# Substitutions in a nanobody modelled against Streptococcus sigma-70 region 2

The starting design was a 122-residue nanobody (VHH) seated against a largely helical surface of sigma-70 region 2 from Streptococcus.

Target sequence: MSANRDDYYKKEYERIVNRFIWNISIYGSMSDCYDACYQEAVDEIEKLYEKAYGSEDITSGLRNWALNTIKRYYLMNKKKVSEWVS

Starting design: QWQLVESGGGLVQAGGSLRLSCTASGFTSPPYIMGWYRQTAGNEREWVAAIDKNGITKYADSVKGRFTISRDNAKNTVYLQMNSLKPEDTAVYYCAAVLIDRDEDFSFDRYWGQGTPVTVSS

Predicted structure:
Amino acid sequence: MSANRDDYYKKEYERIVNRFIWNISIYGSMSDCYDACYQEAVDEIEKLYEKAYGSEDITSGLRNWALNTIKRYYLMNKKKVSEWVS
Amino acid sequence: QWQLVESGGGLVQAGGSLRLSCTASGFTSPPYIMGWYRQTAGNEREWVAAIDKNGITKYADSVKGRFTISRDNAKNTVYLQMNSLKPEDTAVYYCAAVLIDRDEDFSFDRYWGQGTPVTVSS
């Protein structure tokens, strides 16, 4: 019953994470865009979680994975990205 | 010992076209993204276009519809076809490669070519 719904959420969380990674790879020289991309990704992850009513067992893990993943990329690269312009 | 080698720059009249090439070699893994930036004297480098390993492209608004980025995976080469050139496109164009470490520390490393000058005369 829920397998197709769970696969949908997995793909959507992966899409949000991959788009974030792409965007910070390109726009990192502009700190406003770097922080804005991070906040946008957080907001999308939380909205997707809110829509996942009835699937919280699988989507809670996906949400935590997605938030942790974008946080690791965000924190690890923030200094490097600001230096690329120089 | 990695290399990014740009070619194809030069002098062209406004309205003309140029094709830039950038060949990557010596990287321990394929770049996640390759792209082009440009720089004029006294200014920061400006992003122009990028292409990822799957062929997805993005463009700066100032070049959208005039420039096309493409990739030849067999040659590890990216191309920037620049059409309808304007004097404001005059800059040194830099190839860039972004590598990503998905397994260890989630870091990006960006590598720059030496640049190829483009002059668009009015």
């Amino acid at each position: 019953m829920s397998a197709n719904r769970d696969d949908y959420y997995k793909k959507e969380y992966e899409r949000i994470v991959n788009r974030f990674i792409w965007n910070i790879s390109i726009y990192g020289s502009m700190s406003d865009c770097y922080d804005a991309c991070y906040q946008e990704a957080v907001d999308e992850i939380e909205k997707l979680y809110e829509k996942a009513y009835g699937s919280e067992d699988i989507t809670s893990g996906l949400r935590n994975w997605a938030l942790n993943t974008i946080k690791r990329y965000y924190l690890m690269n923030k200094k490097k990205v600001s230096e690329w312009v120089s | 010992q990695w290399q990014l080698v740009e070619s194809g720059g030069g002098l062209v009249q406004a309205g003309g076209s140029l094709r830039l090439s950038c060949t990557a070699s010596g990287f321990t893994s394929p770049p996640y993204i390759m792209g082009w930036y440009r720089q004029t004297a006294g200014n920061e480098r400006e992003w122009v276009a990028a292409i990822d390993k799957n062929g997805i492209t993005k463009y700066a608004d100032s070049v959208k519809g005039r420039f096309t980025i493409s990739r030849d995976n067999a040659k590890n080469t990216v191309y920037l076809q620049m059409n309808s050139l304007k004097p404001e496109d005059t800059a040194v164009y830099y190839c860039a490669a972004v590598l990503i470490d998905r397994d260890e520390d989630f870091s990006f490393d960006r590598y720059w070519g030496q640049g190829t000058p483009v002059t668009v005369s009015s």

Structures and changes in binding were all computed, not measured. Numbering is sequential along each chain rather than by an antibody scheme.

In CDR3, binder F106 and F108 lay against target Y73, while D109 paired with target K80. Binder I33, D52 and K58 surrounded target W22, and framework W47 covered target I26 and Y27. Each design was made from, and compared with, the best so far, termed the baseline.

## I33->L, L99->Q and R110->L

Binder I33 touched target W22, L99 had no steady partner, and R110 lay on target W84 and hydrogen-bonded to the target S25 backbone. The variant was predicted to perform on par with the baseline and was not kept. L33 added contact with target I26, and L110 stayed on W84, but hydrogen bonds from binder positions 110 and 37 disappeared. Added packing may have offset these losses.

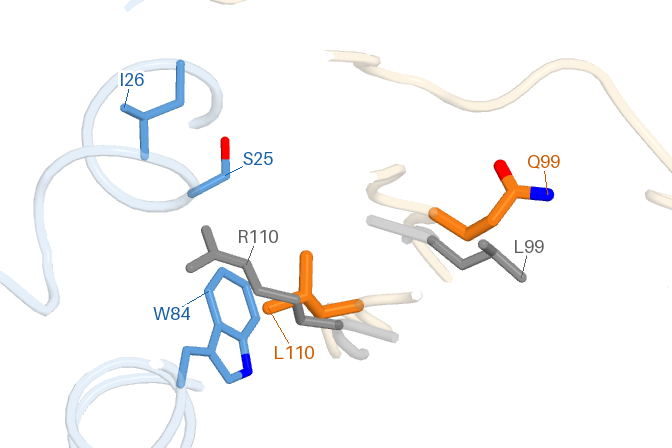
R110->L and L99->Q, with old side chains gray, new ones orange, and target S25, I26 and W84 blue. Throughout, dashed lines are the polar contacts of just the one model drawn; a bond that most other predictions lack is treated as absent in the text.

## F108->E

Binder F108 nestled among target I21, I24, S25, Y73, N77 and W84, its backbone hydrogen-bonding to N77 and K80. Glutamate yielded a binder expected to grip less firmly than the baseline. No reliable pose emerged, but burying a charge among largely nonpolar groups was probably costly.

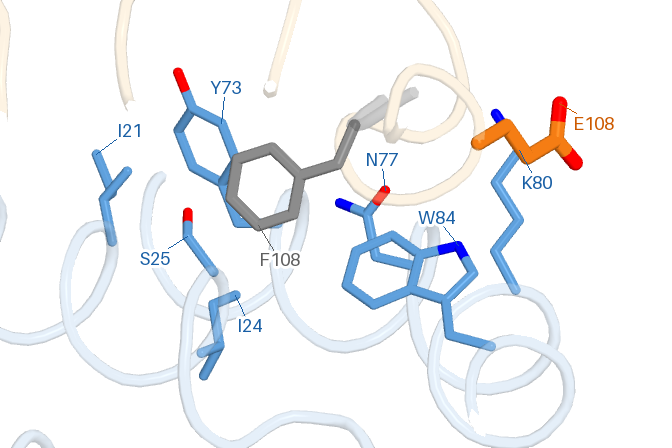
F108->E overlaid on the baseline pose, among target I21, I24, Y73 and W84.

## D105->F

Binder D105, in CDR3, only grazed target M76. The phenylalanine form performed worse than the baseline in the prediction. It could not be placed confidently, and the slight original contact did not explain the loss.

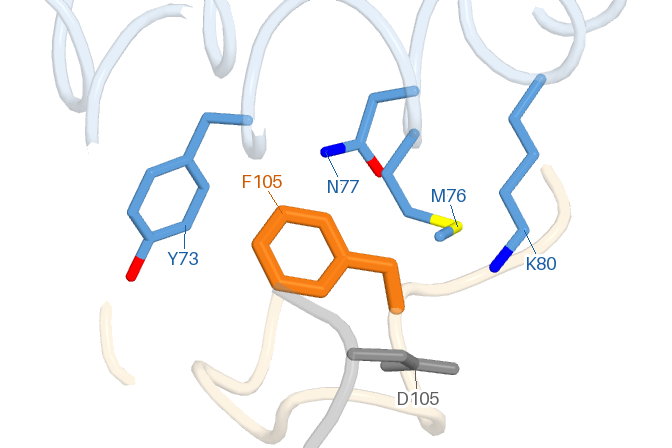
D105->F overlaid on the baseline pose, with target Y73, M76, N77 and K80.

## D52->R and V98->A

Binder D52 in CDR2 rested on target W22, and V98 in CDR3 on target S25. This variant was predicted to perform worse than the baseline. Its pose was uncertain; arginine may have crowded the tryptophan, or alanine may have left a gap.

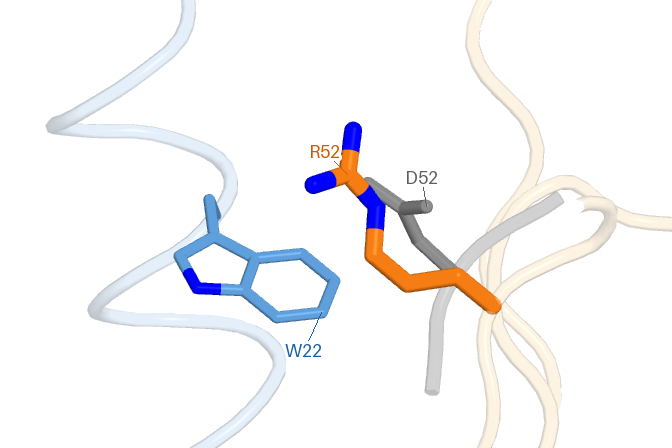
D52->R beside target W22.

## I33->F

Binder I33, in CDR1, leaned on target W22. Phenylalanine yielded a binder computed to grip about as firmly as the baseline, which was retained. The ring met target S25 and I26 instead, apparently trading one patch of packing for another.

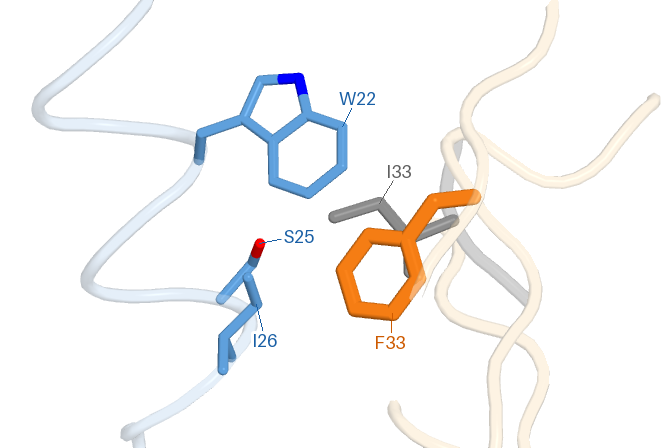
I33->F with target W22, S25 and I26.

## V98->Y and S107->N

Binder V98 contacted target S25, while S107, also in CDR3, brushed target M76, N77 and K80. The modelled form fared worse than the baseline and had no dependable pose. Tyrosine may have been too bulky, although neither substitution was tested alone.

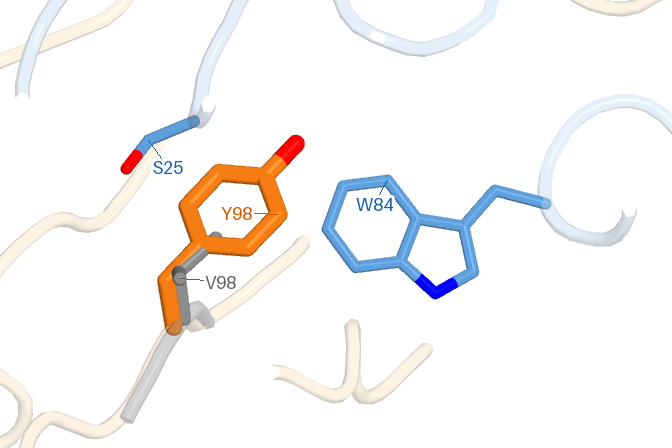
V98->Y overlaid on the baseline pose, with target S25 and W84.

## S107->I

Here binder S107, in light contact with target M76, N77 and K80, was replaced alone. The variant's predicted performance fell below the baseline's. Its contacts could not be assigned, but both replacements tried here were larger than serine, suggesting limited room.

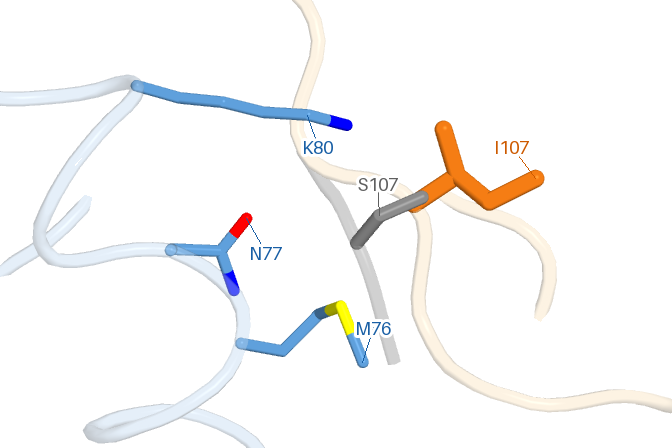
S107->I overlaid on the baseline pose, with target M76, N77 and K80.

## D52->S, F106->H and R110->E

Binder D52 touched target W22, F106 lay across target R72 and Y73, and R110 engaged target S25 and W84. The substitutions yielded a weaker predicted grip than the baseline's. No trustworthy pose resulted; a more polar ring at 106 or the charge reversal at 110 could have contributed.

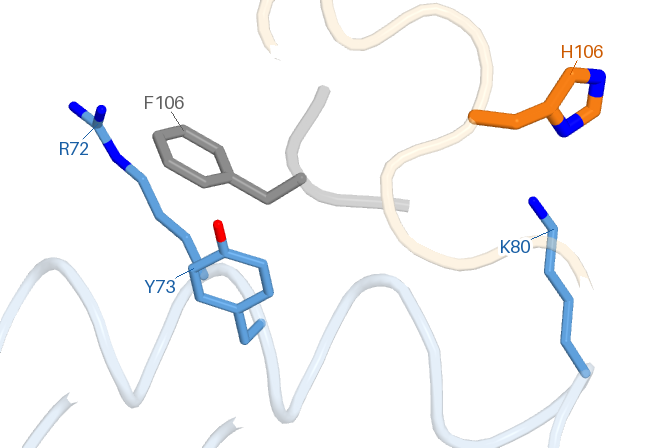
F106->H overlaid on the baseline pose, with target R72, Y73 and K80.

## Y32->N, F106->N and R110->Y

Binder Y32 in CDR1 covered target I21, F106 met target R72 and Y73, and R110 met target S25 and W84. This form was computed to perform worse than the baseline. Its placement was unresolved, but exchanging two aromatic rings for small amides plausibly removed useful packing.

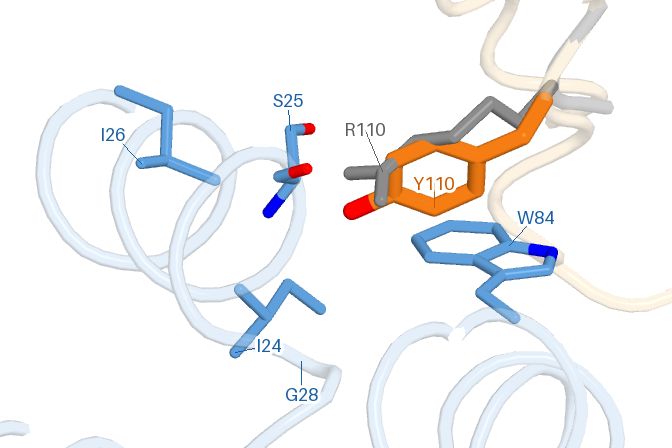
R110->Y overlaid on the baseline pose, near target S25, I26 and W84.

## F108->M

The binder's F108 ring occupied the site lined by target I21, I24, S25, Y73, N77 and W84. The methionine variant was predicted to perform far better than the baseline and replaced it. M108 no longer reached I21 or W84 but kept the other packing and the backbone hydrogen bonds to target N77 and K80. A slimmer, flexible, nonpolar side chain probably fitted with less strain.

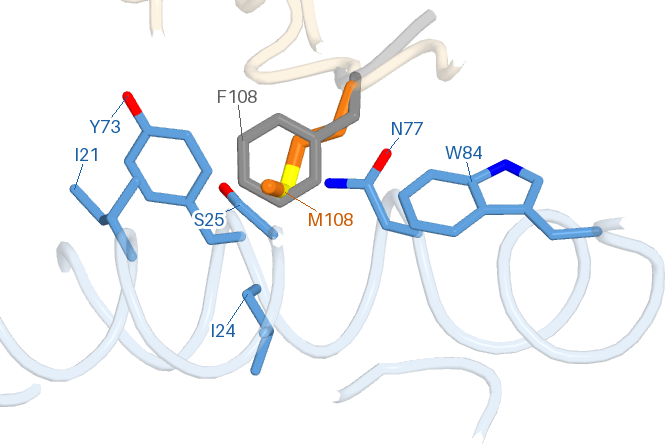
F108->M among target I21, I24, S25, Y73, N77 and W84.

## Y32->R, D52->M and R102->Q

In the new baseline, binder Y32 touched target I21 and W22, D52 hydrogen-bonded to that tryptophan, and R102 in CDR3 skimmed target N18, I21 and Y73. The resulting binder was expected to hold less firmly than the baseline. R32 and Q102 made only glancing contacts, and M52 lay on W22 without the hydrogen bond. Losing that bond or the tyrosine's packing may have been responsible.

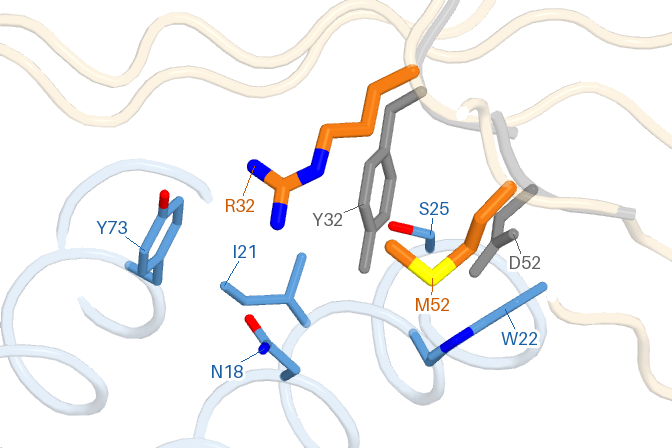
Y32->R and D52->M with target N18, I21, W22 and Y73.

## V98->I, M108->I and D109->F

Binder V98 touched target S25, M108 sat among target I24, S25, Y73 and N77, and D109 formed a salt bridge with target K80. This form outperformed the baseline in the prediction, and all three substitutions were carried forward. I98 also reached target I26, I108 kept the packing but lost its backbone bond to K80, and F109 found no stable partner. In the framework, W2 gained contact with target V85 and S86, and Y37 with target W84. The broader packing may have outweighed the lost salt bridge, though no single substitution could be credited.

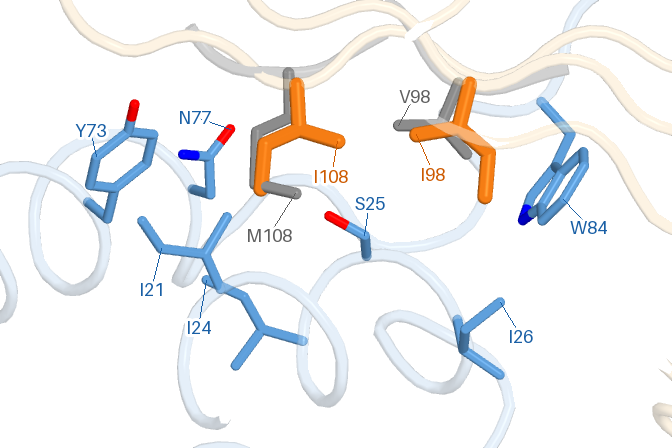
M108->I and V98->I with target I24, S25, I26, Y73 and N77.

## A50->Y, D105->I and F106->I

Binder A50 in CDR2 now rested on target W22, D105 on target M76, and F106 on target R72 and Y73. The variant was predicted to perform far worse than the baseline. It had no reliable pose, so crowding at 50 and loss of the ring at 106 remained only possible explanations.

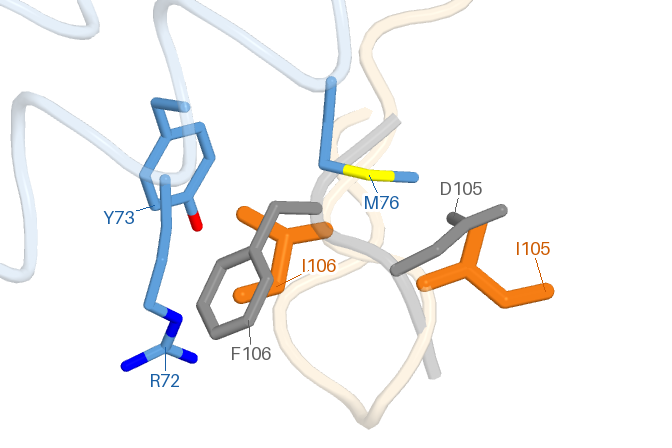
F106->I and D105->I with target R72, Y73 and M76.

## D105->E and F109->D

Binder D105 lay against target M76, whereas F109 had no lasting contact. The pair yielded a binder modelled to grip more firmly, and it became the baseline. D109 restored the salt bridge with target K80, I108 regained its backbone bond to that lysine, and the binder D101 backbone bonded to target Y73. E105 only grazed M76, and binder R110 lost a bond to the target I24 backbone. The salt bridge was a plausible contributor, but this design did not isolate it.

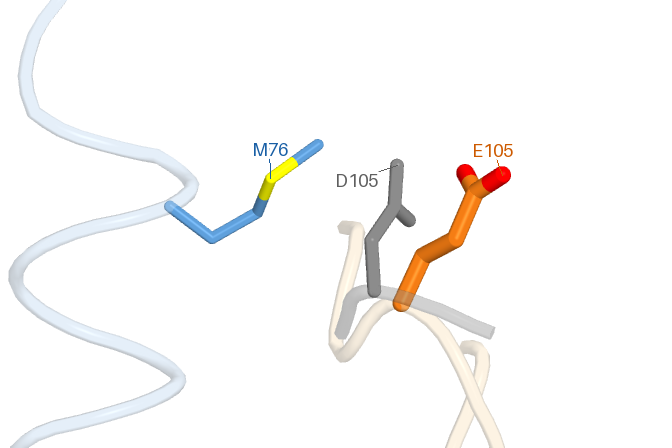
D105->E beside target M76.

## D109->I

Binder D109, paired with target K80, was replaced alone. The isoleucine form was computed to perform worse than the baseline. I109 merely brushed target V85, and although binder R110 recovered its bond to the target I24 backbone, this apparently did not compensate for the missing charge pair.

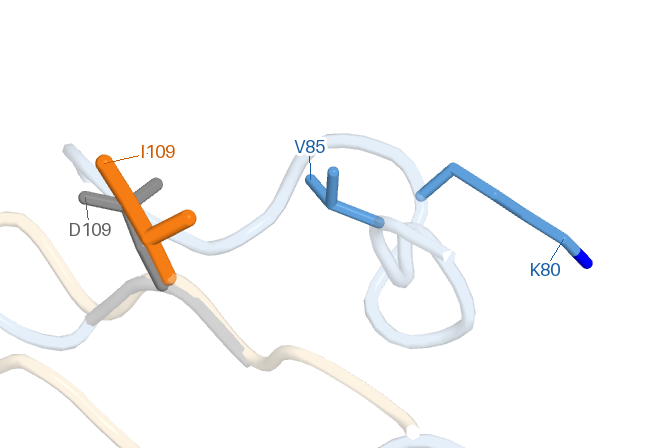
D109->I with target K80 and V85.

## I108->L

Binder I108 fitted against target I24, S25, Y73 and N77. The leucine variant was predicted to perform far worse than the baseline. L108 kept its backbone bonds but exchanged target S25 for I21. Binder Y32 and F106 gained contact with target I21 and M76, respectively, while framework W2 and Y37 lost their packing on target W84 to S86. Leucine's different branching may have tilted the binder away from that loop.

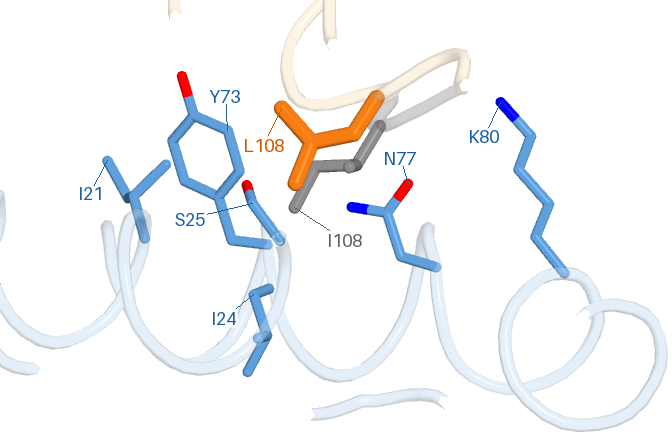
I108->L among target I21, I24, S25, Y73 and N77.

## The resulting design and the target's preferences

The best design carried V98->I, D105->E and F108->I, with D109 restored. It was predicted to bind far better than the start, with a confidently modelled interface.

Final design: QWQLVESGGGLVQAGGSLRLSCTASGFTSPPYIMGWYRQTAGNEREWVAAIDKNGITKYADSVKGRFTISRDNAKNTVYLQMNSLKPEDTAVYYCAAILIDRDEEFSIDRYWGQGTPVTVSS

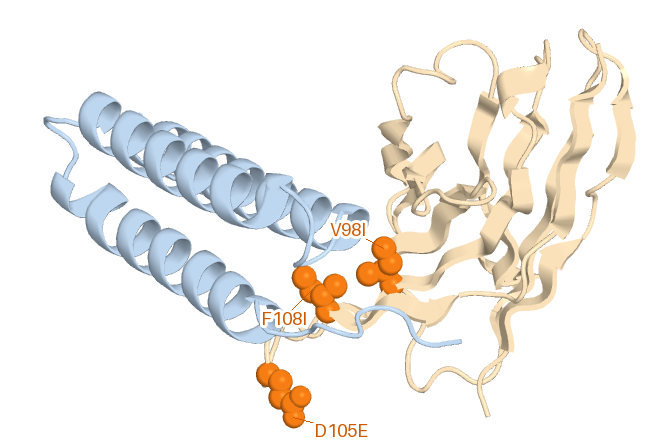
The final complex, with the target pale blue, the binder pale orange and side chains differing from the start as orange spheres.

The predictions favored a precisely shaped nonpolar side chain at binder 108, facing target I24, S25, Y73 and N77. Methionine served well, as did isoleucine alongside I98; phenylalanine and leucine, which both reached target I21, fared less well, as did glutamate. Aspartate was favored at 109, opposite target K80.

The best design also kept aromatic F106 against target R72 and Y73, D52 hydrogen-bonded to target W22, and R110 bonded to target S25 and E83, although substitutions at these positions were only tested in combination. Framework W2, Y37 and W112 covered the target's terminal loop, and binder position 33 tolerated other hydrophobic residues. The predictions argued against isoleucine at 107, large hydrophobic residues at 105 and, less certainly, tyrosine at 50 or 98.